Side-chain edits in a nanobody against an Activator of Hsp90 ATPase homologue 1/2-like domain

The site posed a problem of mixed chemistry: across a largely helical surface, small hydrophobic groups lay among acids, amides and a lysine, so a binder had to cover the nonpolar patches without stranding the polar groups beside them. The target was an Activator of Hsp90 ATPase homologue 1/2-like C-terminal domain-containing protein from Kiloniella, and the binder was a nanobody (VHH). All structures and outcomes given here are a model's predictions, plausible but not verified by measurement.

Target sequence: MEQAEFTLVIERVFDAPREQVWKAWTDRDIRMQWLSPKDFSVRQDDGRICAGHEYKACMISSAGKESRYAGEYREVKEPEKLVFTHTWQNDTCGVPYIETLCTVLLEETVDGKTKMIFTQAGLRSADARRSHNGGWSECFDKLQAVV

Starting nanobody: QVQLVESGGGLVQAGDSLRLSCAASGRTSSTSAMGWFRQALGKEREFVAVIRLGNGKTYYTDSVKGRFTISRDNAKNTVYLQMNSLKPEDTAVYYCARPEFLFKALYDRPSIYDYWGQGTQVTVSS

Co-folded model of the target and the binder:
């Protein structure tokens, strides 16, 4: 039986130039301020963003629970496209060890803002898509607050 | 590119006032910021103050609140640091700095600042 695949899509418009939103994704120190859901913090082993580079990260809840994930940057096209894999490394969101593919597309709007289309492909259930939608949406709320 | 030139440093006594200026040349954006860092001998560069050029919002490190005032003159592409009630511990080389984009959570981090002046020495004797 072929496995089910669910794709998460989130569109957001940020009140910032595309180059600023790009820097918020690609600069490690800036990314650590927003790349976790509400009431989580995040740390990452290395901040280098280039195709073929592997990364490891950990988000930490307010209660101190760690959720580890890792992946590989697959495409880095400044300032408009970032593609990376994402796999939970411990029991997080009920889907550990399932590799997904995340795509960030940034477009300039006519009024000088940034439209972002975020996609996460390869989720295995509607419940996983719903929970990841919530978590990513909280991250993007924080992204707006820092740009 | 942006060039930053500091001026106004010098030797003063504790309790004195001094005003630093930072003139910017090259392309500028009203959505950016200009700020001041300082580095005492043998220490890391530390944040002092920053002002957003578009709306004038300011941020200060705690040790200078109430004593230092950052201000702007956008027509002259110049930012000022008025330093009152100076203390010997304010002795440092003062650097003007400018990010291409100011990130709200990180305004006190040197790593977000893309352009730096050469520095001006402030020495406060007891």
């Amino acid at each position: 039986m072929e496995q089910a695949e669910f794709t998460l899509v989130i569109e957001r418009v940020f009140d910032a130039p595309r180059e600023q939103v790009w820097k918020a994704w690609t600069d490690r120190d800036i990314r650590m301020q927003w790349l976790s859901p509400k009431d989580f913090s995040v740390r990452q082993d290395d901040g280098r963003i280039c195709a073929g580079h592997e990364y490891k990260a950990c988000m930490i809840s307010s209660a101190g629970k760690e959720s580890r994930y890792a992946g590989e940057y697959r495409e880095v096209k400044e300032p408009e496209k970032l593609v990376f894999t994402h796999t939970w490394q411990n029991d997080t969101c009920g889907v550990p060890y399932i590799e997904t593919l995340c795509t960030v597309l940034l477009e300039e709007t006519v009024d000088g803002k940034t439209k972002m289309i975020f996609t996460q492909a390869g989720l295995r259930s509607a419940d996983a898509r719903r929970s990841h939608n919530g978590g990513w949406s909280e991250c993007f709320d924080k992204l707006q607050a820092v740009v | 590119q942006v060039q930053l030139v500091e001026s106004g440093g010098g030797l003063v006594q504790a309790g004195d006032s001094l005003r630093l200026s930072c003139a910017a040349s090259g392309r500028t954006s009203s959505t950016s910021a200009m700020g001041w860092f300082r580095q005492a001998l043998g220490k890391e560069r530390e944040f002092v103050a920053v002002i957003r050029l578009g709306n004038g919002k300011t941020y200060y490190t705690d040790s200078v609140k109430g004593r230092f005032t950052i201000s702007r003159d956008n027509a002259k592409n110049t930012v000022y640091l008025q330093m009152n009630s100076l203390k010997p511990e304010d002795t440092a080389v003062y650097y003007c700095a400018r990010p291409e984009f100011l990130f709200k959570a990180l305004y006190d981090r040197p790593s977000i600042y893309d352009y730096w002046g050469q520095g001006t020495q402030v020495t406060v004797s007891s």

Residues are numbered sequentially along each chain, without an antibody numbering scheme. The starting design met the target through its third complementarity-determining loop, CDR3, where every edit fell. Binder F101 lay against target P17, E19 and Q20, and binder F103 against target Q20, K23, A24, I30 and V147. Binder A105 touched target Q33 and V146, and binder L106 touched target I30 and Q33. The backbones of binder L102 and K104 hydrogen-bonded to target Q20 and V146, respectively. Binder S111 hydrogen-bonded to target D29, and binder D114 formed a salt bridge with target K23.

Each candidate was made from the best design so far and compared with it. Edits always refer to binder residues.

Candidate 1. F103L was predicted to be damaging. The phenylalanine ring had rested on target A24, I30 and V147 and alongside Q20 and K23, whereas with leucine the model could not place the binder reliably. Leucine is hydrophobic but smaller and not flat, and it probably covered too little of this patch. The starting design was retained.

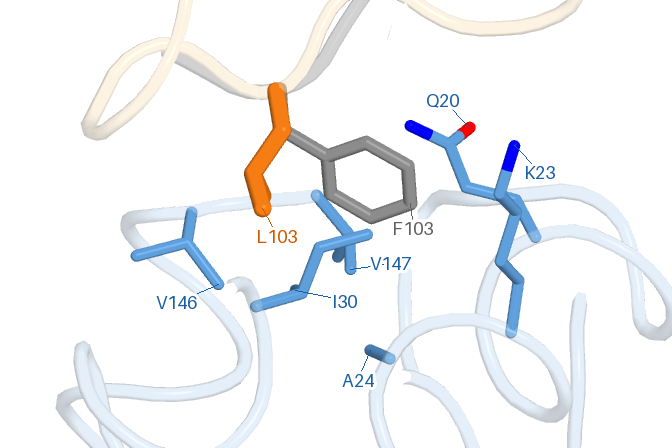
F103L, overlaid on the earlier pose, with target Q20, K23, A24, I30 and V147; the old side chain is gray, the new one orange and the target's residues blue. In every panel, a dashed line is a polar contact in that particular model; the text follows the consensus of the predictions, so the two can differ.

Candidate 2. With E100H, the modelled interface deteriorated. The glutamate had made no persistent contact with the target, and the histidine variant had no dependable binding pose, so the contacts did not explain the result. The lost negative charge may have mattered to the loop or its surroundings. E100 stayed.

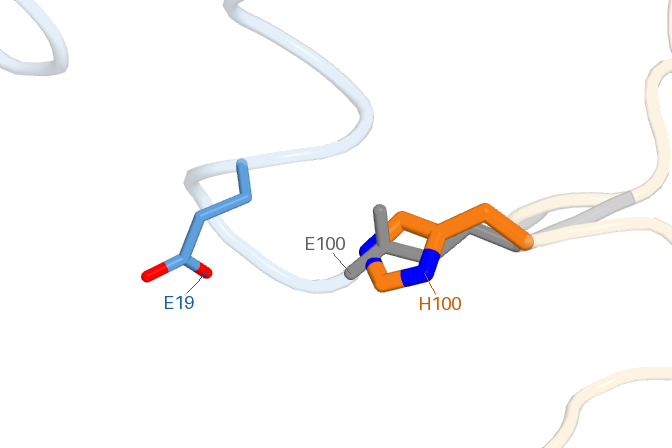
E100H beside target E19.

Candidate 3. I112Y was predicted to be advantageous. Isoleucine had only grazed target K23, whereas tyrosine lay against target D27 and I30 and hydrogen-bonded to D27. Its ring and hydroxyl appeared to suit a spot where a hydrophobic residue adjoined an acid. Target D29 also gained a packing contact from binder L106 and a salt bridge with binder R109. This became the best design so far.

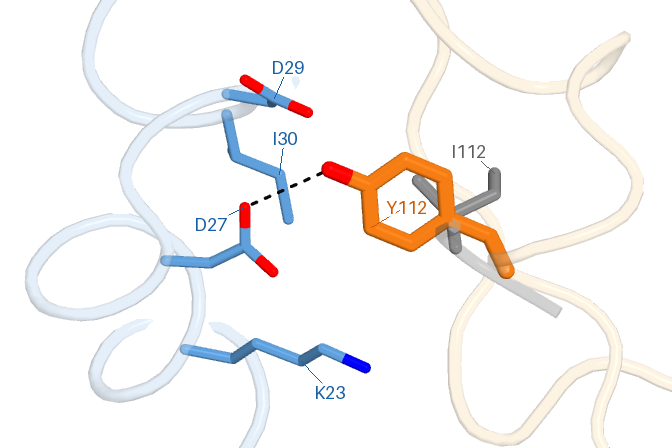
I112Y with target K23, D27, D29 and I30.

Candidate 4. F103L, in the design carrying Y112, was far inferior by the score. The ring's contacts, from target Q20 across to V147, again gave way to an uncertain pose. The added grip at position 112 evidently could not compensate, and F103 was kept.

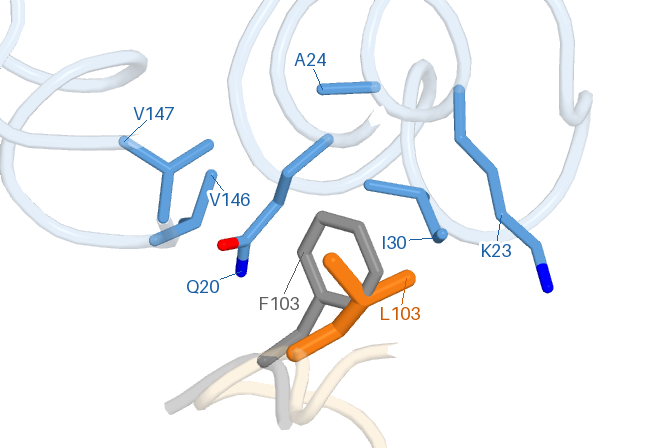
F103L, overlaid on the earlier pose, among target Q20, K23, A24, I30 and V147.

Candidate 5. K104Y+A105T was predicted to be very harmful. Binder K104 had formed a backbone-to-backbone hydrogen bond with target V146, and binder A105 had touched target Q33. The variant yielded no trustworthy complex. An aromatic ring in place of a flexible cation, or a hydroxyl near a partly nonpolar surface, could have been responsible, but the effects could not be separated. Both edits were dropped.

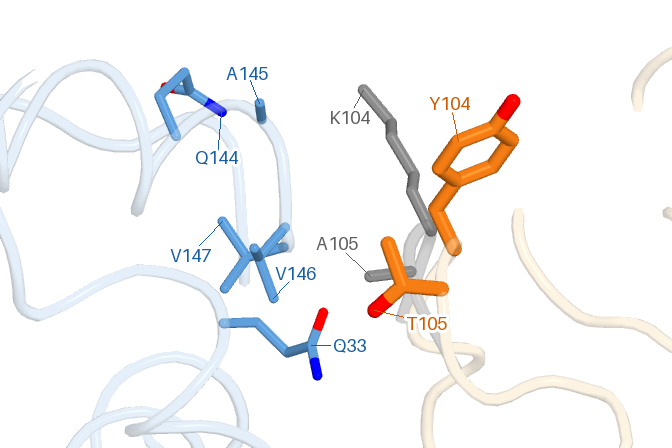
K104Y+A105T near target Q33 and Q144 to V147.

Candidate 6. K104R+A105I improved the modelled interface. Arginine preserved the backbone hydrogen bond to target V146, packed against that residue and added a hydrogen bond to the backbone of V147, the last residue of the target sequence. Isoleucine reached target I30 and V146 as well as the Q33 that alanine had touched. A longer hydrogen-bond donor and a larger hydrophobic group were both plausible gains, though neither could be credited alone. The pair was carried forward.

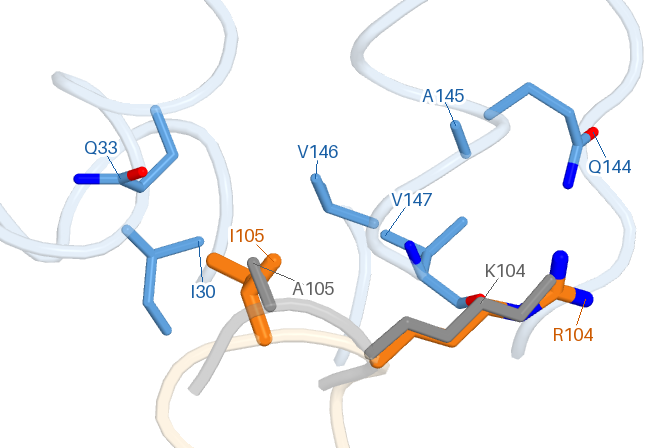
K104R+A105I with target I30, Q33, V146 and V147.

Candidate 7. R104F was predicted to be severely damaging. Arginine had engaged target V146 and V147, while phenylalanine left the binder without a settled position. A ring could in principle pack on valine, but it carries no positive charge and donates no conventional hydrogen bond. The result suggested that this position needed a flexible, basic side chain, and R104 remained.

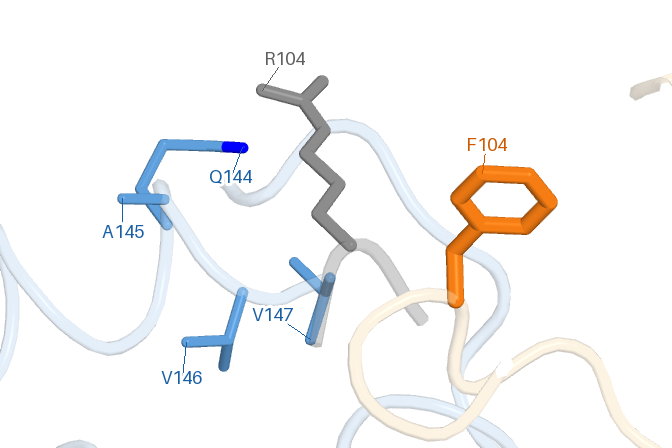
R104F, overlaid on the earlier pose, beside target Q144 to V147.

Candidate 8. Under L102Y, the modelled interface deteriorated sharply. Leucine had contacted target Q20 through a backbone hydrogen bond, which tyrosine could in principle also make, yet no reliable pose emerged. The contacts offered no explanation, although the larger side chain may have disturbed the shape of the loop. The edit was discarded.

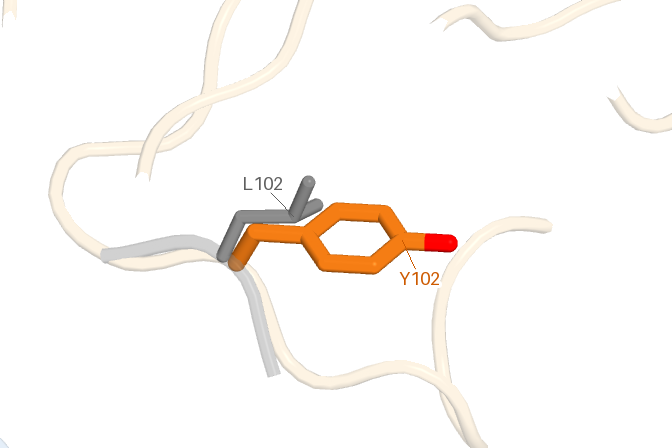
L102Y, with no target residue close enough to be drawn.

Candidate 9. Y112D proved far inferior by the score. Tyrosine had lain against target K23, D27 and I30 and hydrogen-bonded to D27; with aspartate, the model found no convincing complex. The edit removed the ring and would have put a negative charge near target D27 and D29, so lost packing and repulsion were both likely causes. Y112 was retained.

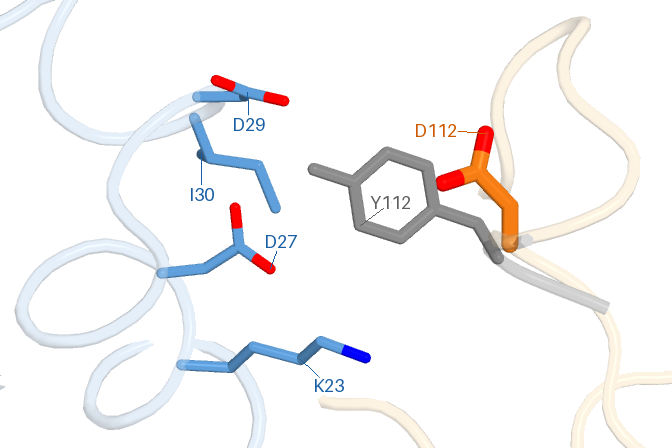
Y112D, overlaid on the earlier pose, with target K23, D27, D29 and I30.

Candidate 10. F103Y was predicted to be harmful. Tyrosine kept the contacts with target Q20, K23, I30 and V147 and gained a hydrogen bond to the backbone of Q20, but it no longer packed on A24. The ring thus seemed to hold the pose where leucine had not, while the hydroxyl probably cost more in fit and desolvation than its bond returned. Phenylalanine stayed.

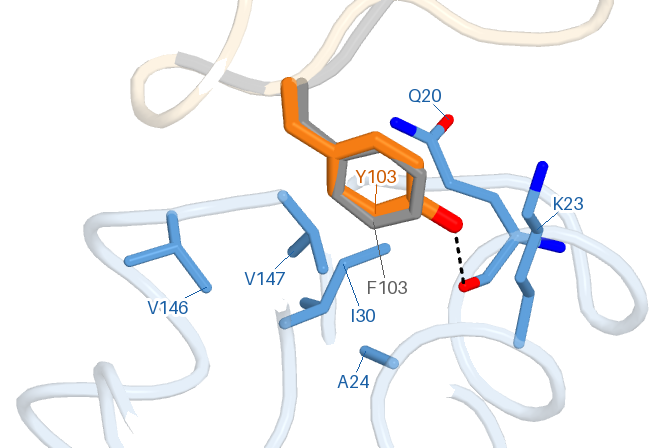
F103Y among target Q20, K23, A24, I30 and V147.

Candidate 11. I105L made the modelled interface deteriorate greatly. Isoleucine had touched target I30, Q33 and V146, but leucine met only Q33. Binder R104 also lost its hydrogen bond to target V147, although binder F101 picked up a contact with target P17. Because these isomers differ in shape and not in size, branching close to the backbone probably mattered here. The edit was not kept.

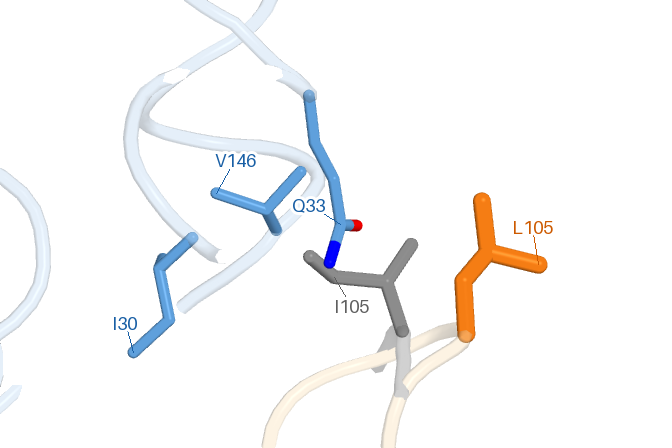
I105L with target I30, Q33 and V146.

Candidate 12. F103L, in the design carrying R104, I105 and Y112, was predicted to be highly damaging. The packing on target Q20, K23, A24, I30 and V147 was once more replaced by an unresolved pose. Closer contacts from its neighbors apparently had not made the ring dispensable, and the best design so far stood.

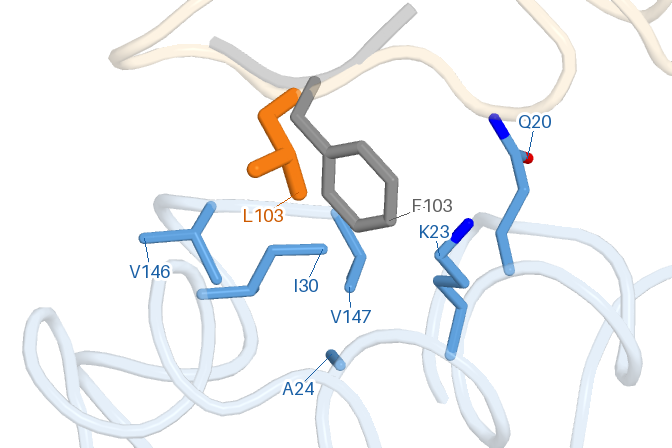
F103L with target Q20, K23, A24, I30 and V147.

Candidate 13. R109Y was inferior by the score. Arginine had formed a salt bridge with target D29, whereas tyrosine made no lasting contact. Binder F101 gained a contact with target P17, but this apparently did not offset the lost charge pair. R109 was kept.

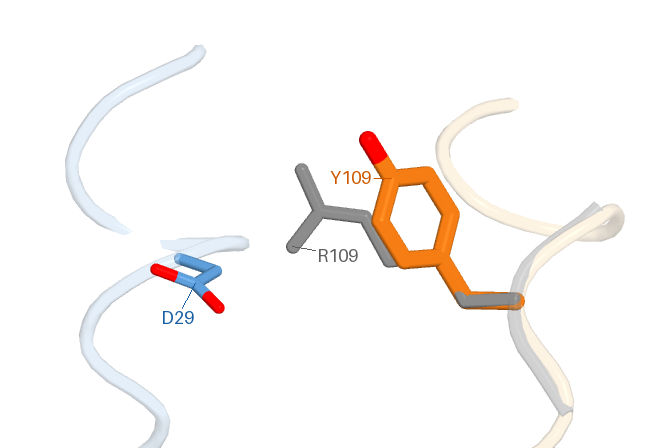
R109Y beside target D29.

Candidate 14. L106I was predicted to be strongly harmful. Leucine had packed against target D29 and I30, and isoleucine retained only I30. Moving the branch toward the backbone probably reduced the side chain's reach across the helix, the opposite of the shape preference seen at position 105. The edit was rejected.

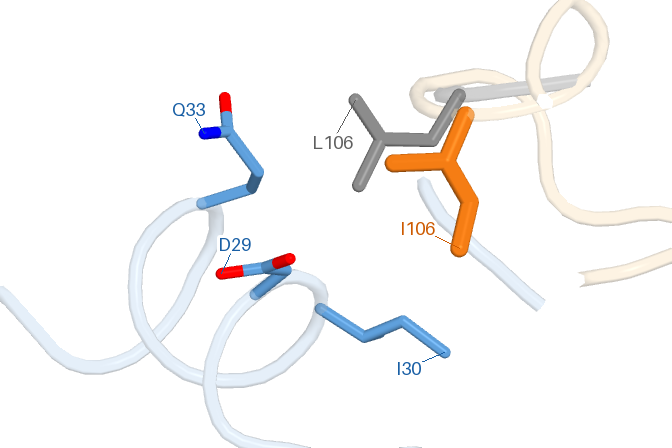
L106I with target D29, I30 and Q33.

Candidate 15. I105V was predicted to be helpful. Valine kept the contacts with target Q33 and V146 and gave up the one with I30, so added contact did not explain the gain. Like isoleucine, and unlike leucine, valine branches at the β-carbon, and it may have offered that shape with less crowding. This became the best design so far.

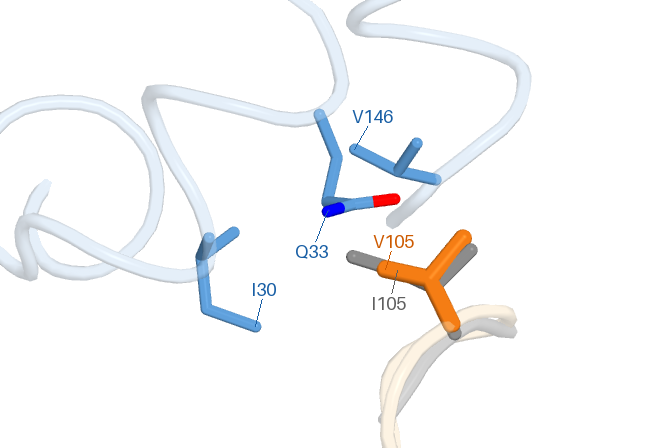
I105V with target I30, Q33 and V146.

Candidate 16. With L106N, the modelled interface deteriorated badly. Leucine had spanned target D29, I30 and Q33, while the asparagine variant could not be positioned with confidence. Asparagine branches at the same carbon as leucine but is polar, which suggested that the position needed hydrophobicity as well as shape. L106 remained.

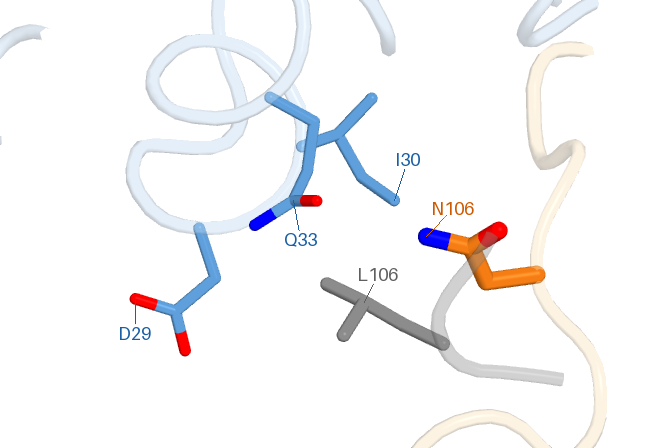
L106N, overlaid on the earlier pose, near target D29, I30 and Q33.

Candidate 17. F101I+F103L was far inferior by the score. Binder F101 had rested on target E19 and Q20, and binder F103 on the patch around target A24. Without the two rings there was no credible pose. F103L had been damaging by itself in earlier candidates, so little could be concluded about F101I. Neither edit was carried forward.

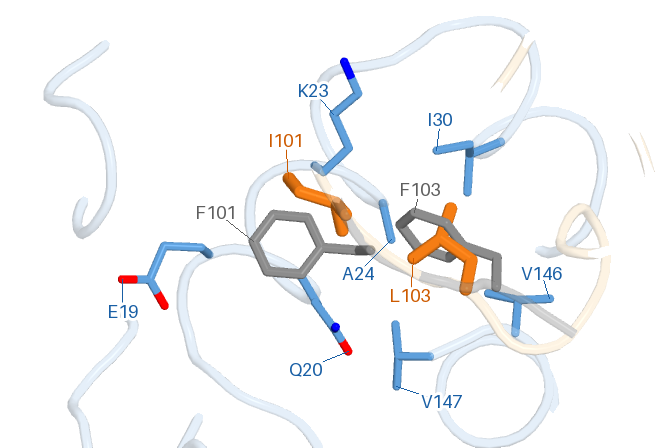
F101I+F103L with target E19, Q20, K23, A24, I30 and V147.

Candidate 18. F101L+Y112K was predicted to be very damaging. Leucine kept the contacts with target E19 and Q20 and added K23. Lysine formed salt bridges with target D27 and D29 and packed on D29, but the tyrosine's packing on K23, D27 and I30 was gone, as was the salt bridge from binder R109 to D29. Lysine may have competed with R109 while leaving I30 less covered, although a cost from F101L could not be excluded. Both edits were discarded.

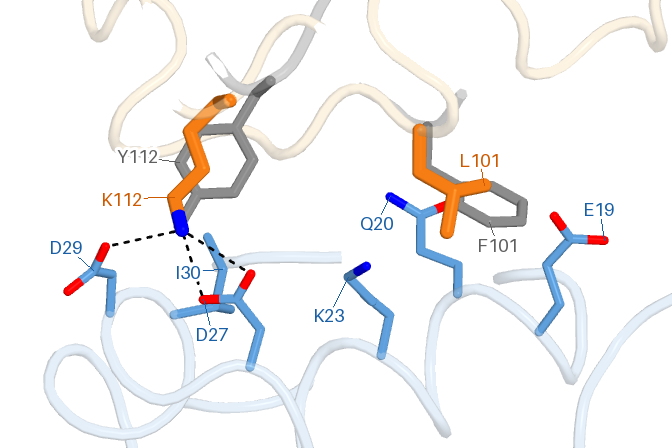
F101L+Y112K with target E19, Q20, K23, D27, D29 and I30.

The best design overall was candidate 15, which differed from the start by K104R+A105V+I112Y. It was far superior to the starting design by the score, and its interface was predicted with confidence. In this model, binder E100 formed a salt bridge with target K23.

Final nanobody: QVQLVESGGGLVQAGDSLRLSCAASGRTSSTSAMGWFRQALGKEREFVAVIRLGNGKTYYTDSVKGRFTISRDNAKNTVYLQMNSLKPEDTAVYYCARPEFLFRVLYDRPSYYDYWGQGTQVTVSS

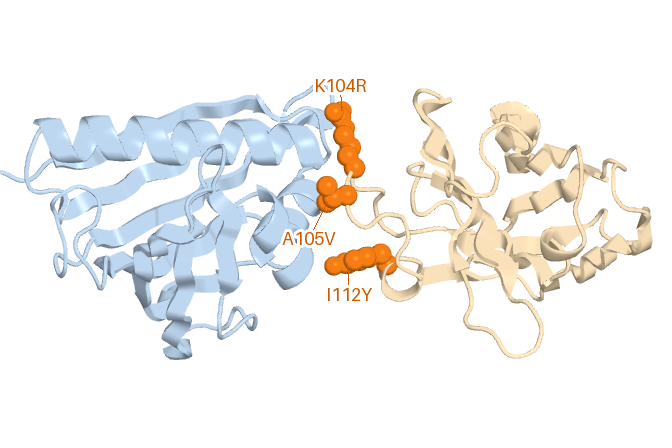
The whole final complex, with the target in pale blue, the binder in pale orange and the side chains that differ from the start as orange spheres.

Against this target, the predictions favored a CDR3 with closely fitted hydrophobic side chains flanked by polar partners. At the center, they preferred phenylalanine at binder position 103, over target A24, I30 and V147. Position 105 suited a small, β-branched hydrophobic residue against target Q33 and V146, and position 106 suited leucine across target D29, I30 and Q33. Tyrosine at 112 combined packing on target I30 with a hydrogen bond to D27. Around these, the model favored arginine at 104 for the target's chain end, arginine at 109 for target D29 and glutamate at 100 near target K23. Leucine at 102 and phenylalanine at 101 were retained along target Q20, though position 101 was never edited alone.

The predictions argued against shrinking or hydroxylating the ring at 103, placing aromatics at 102, 104 or 109, exchanging the branching patterns at 105 and 106, and making 106 polar. They also disfavored an acid at 112 and, less certainly, a lysine there. New hydrogen bonds or salt bridges did not improve the modelled interface in the candidates where they came at the expense of packing.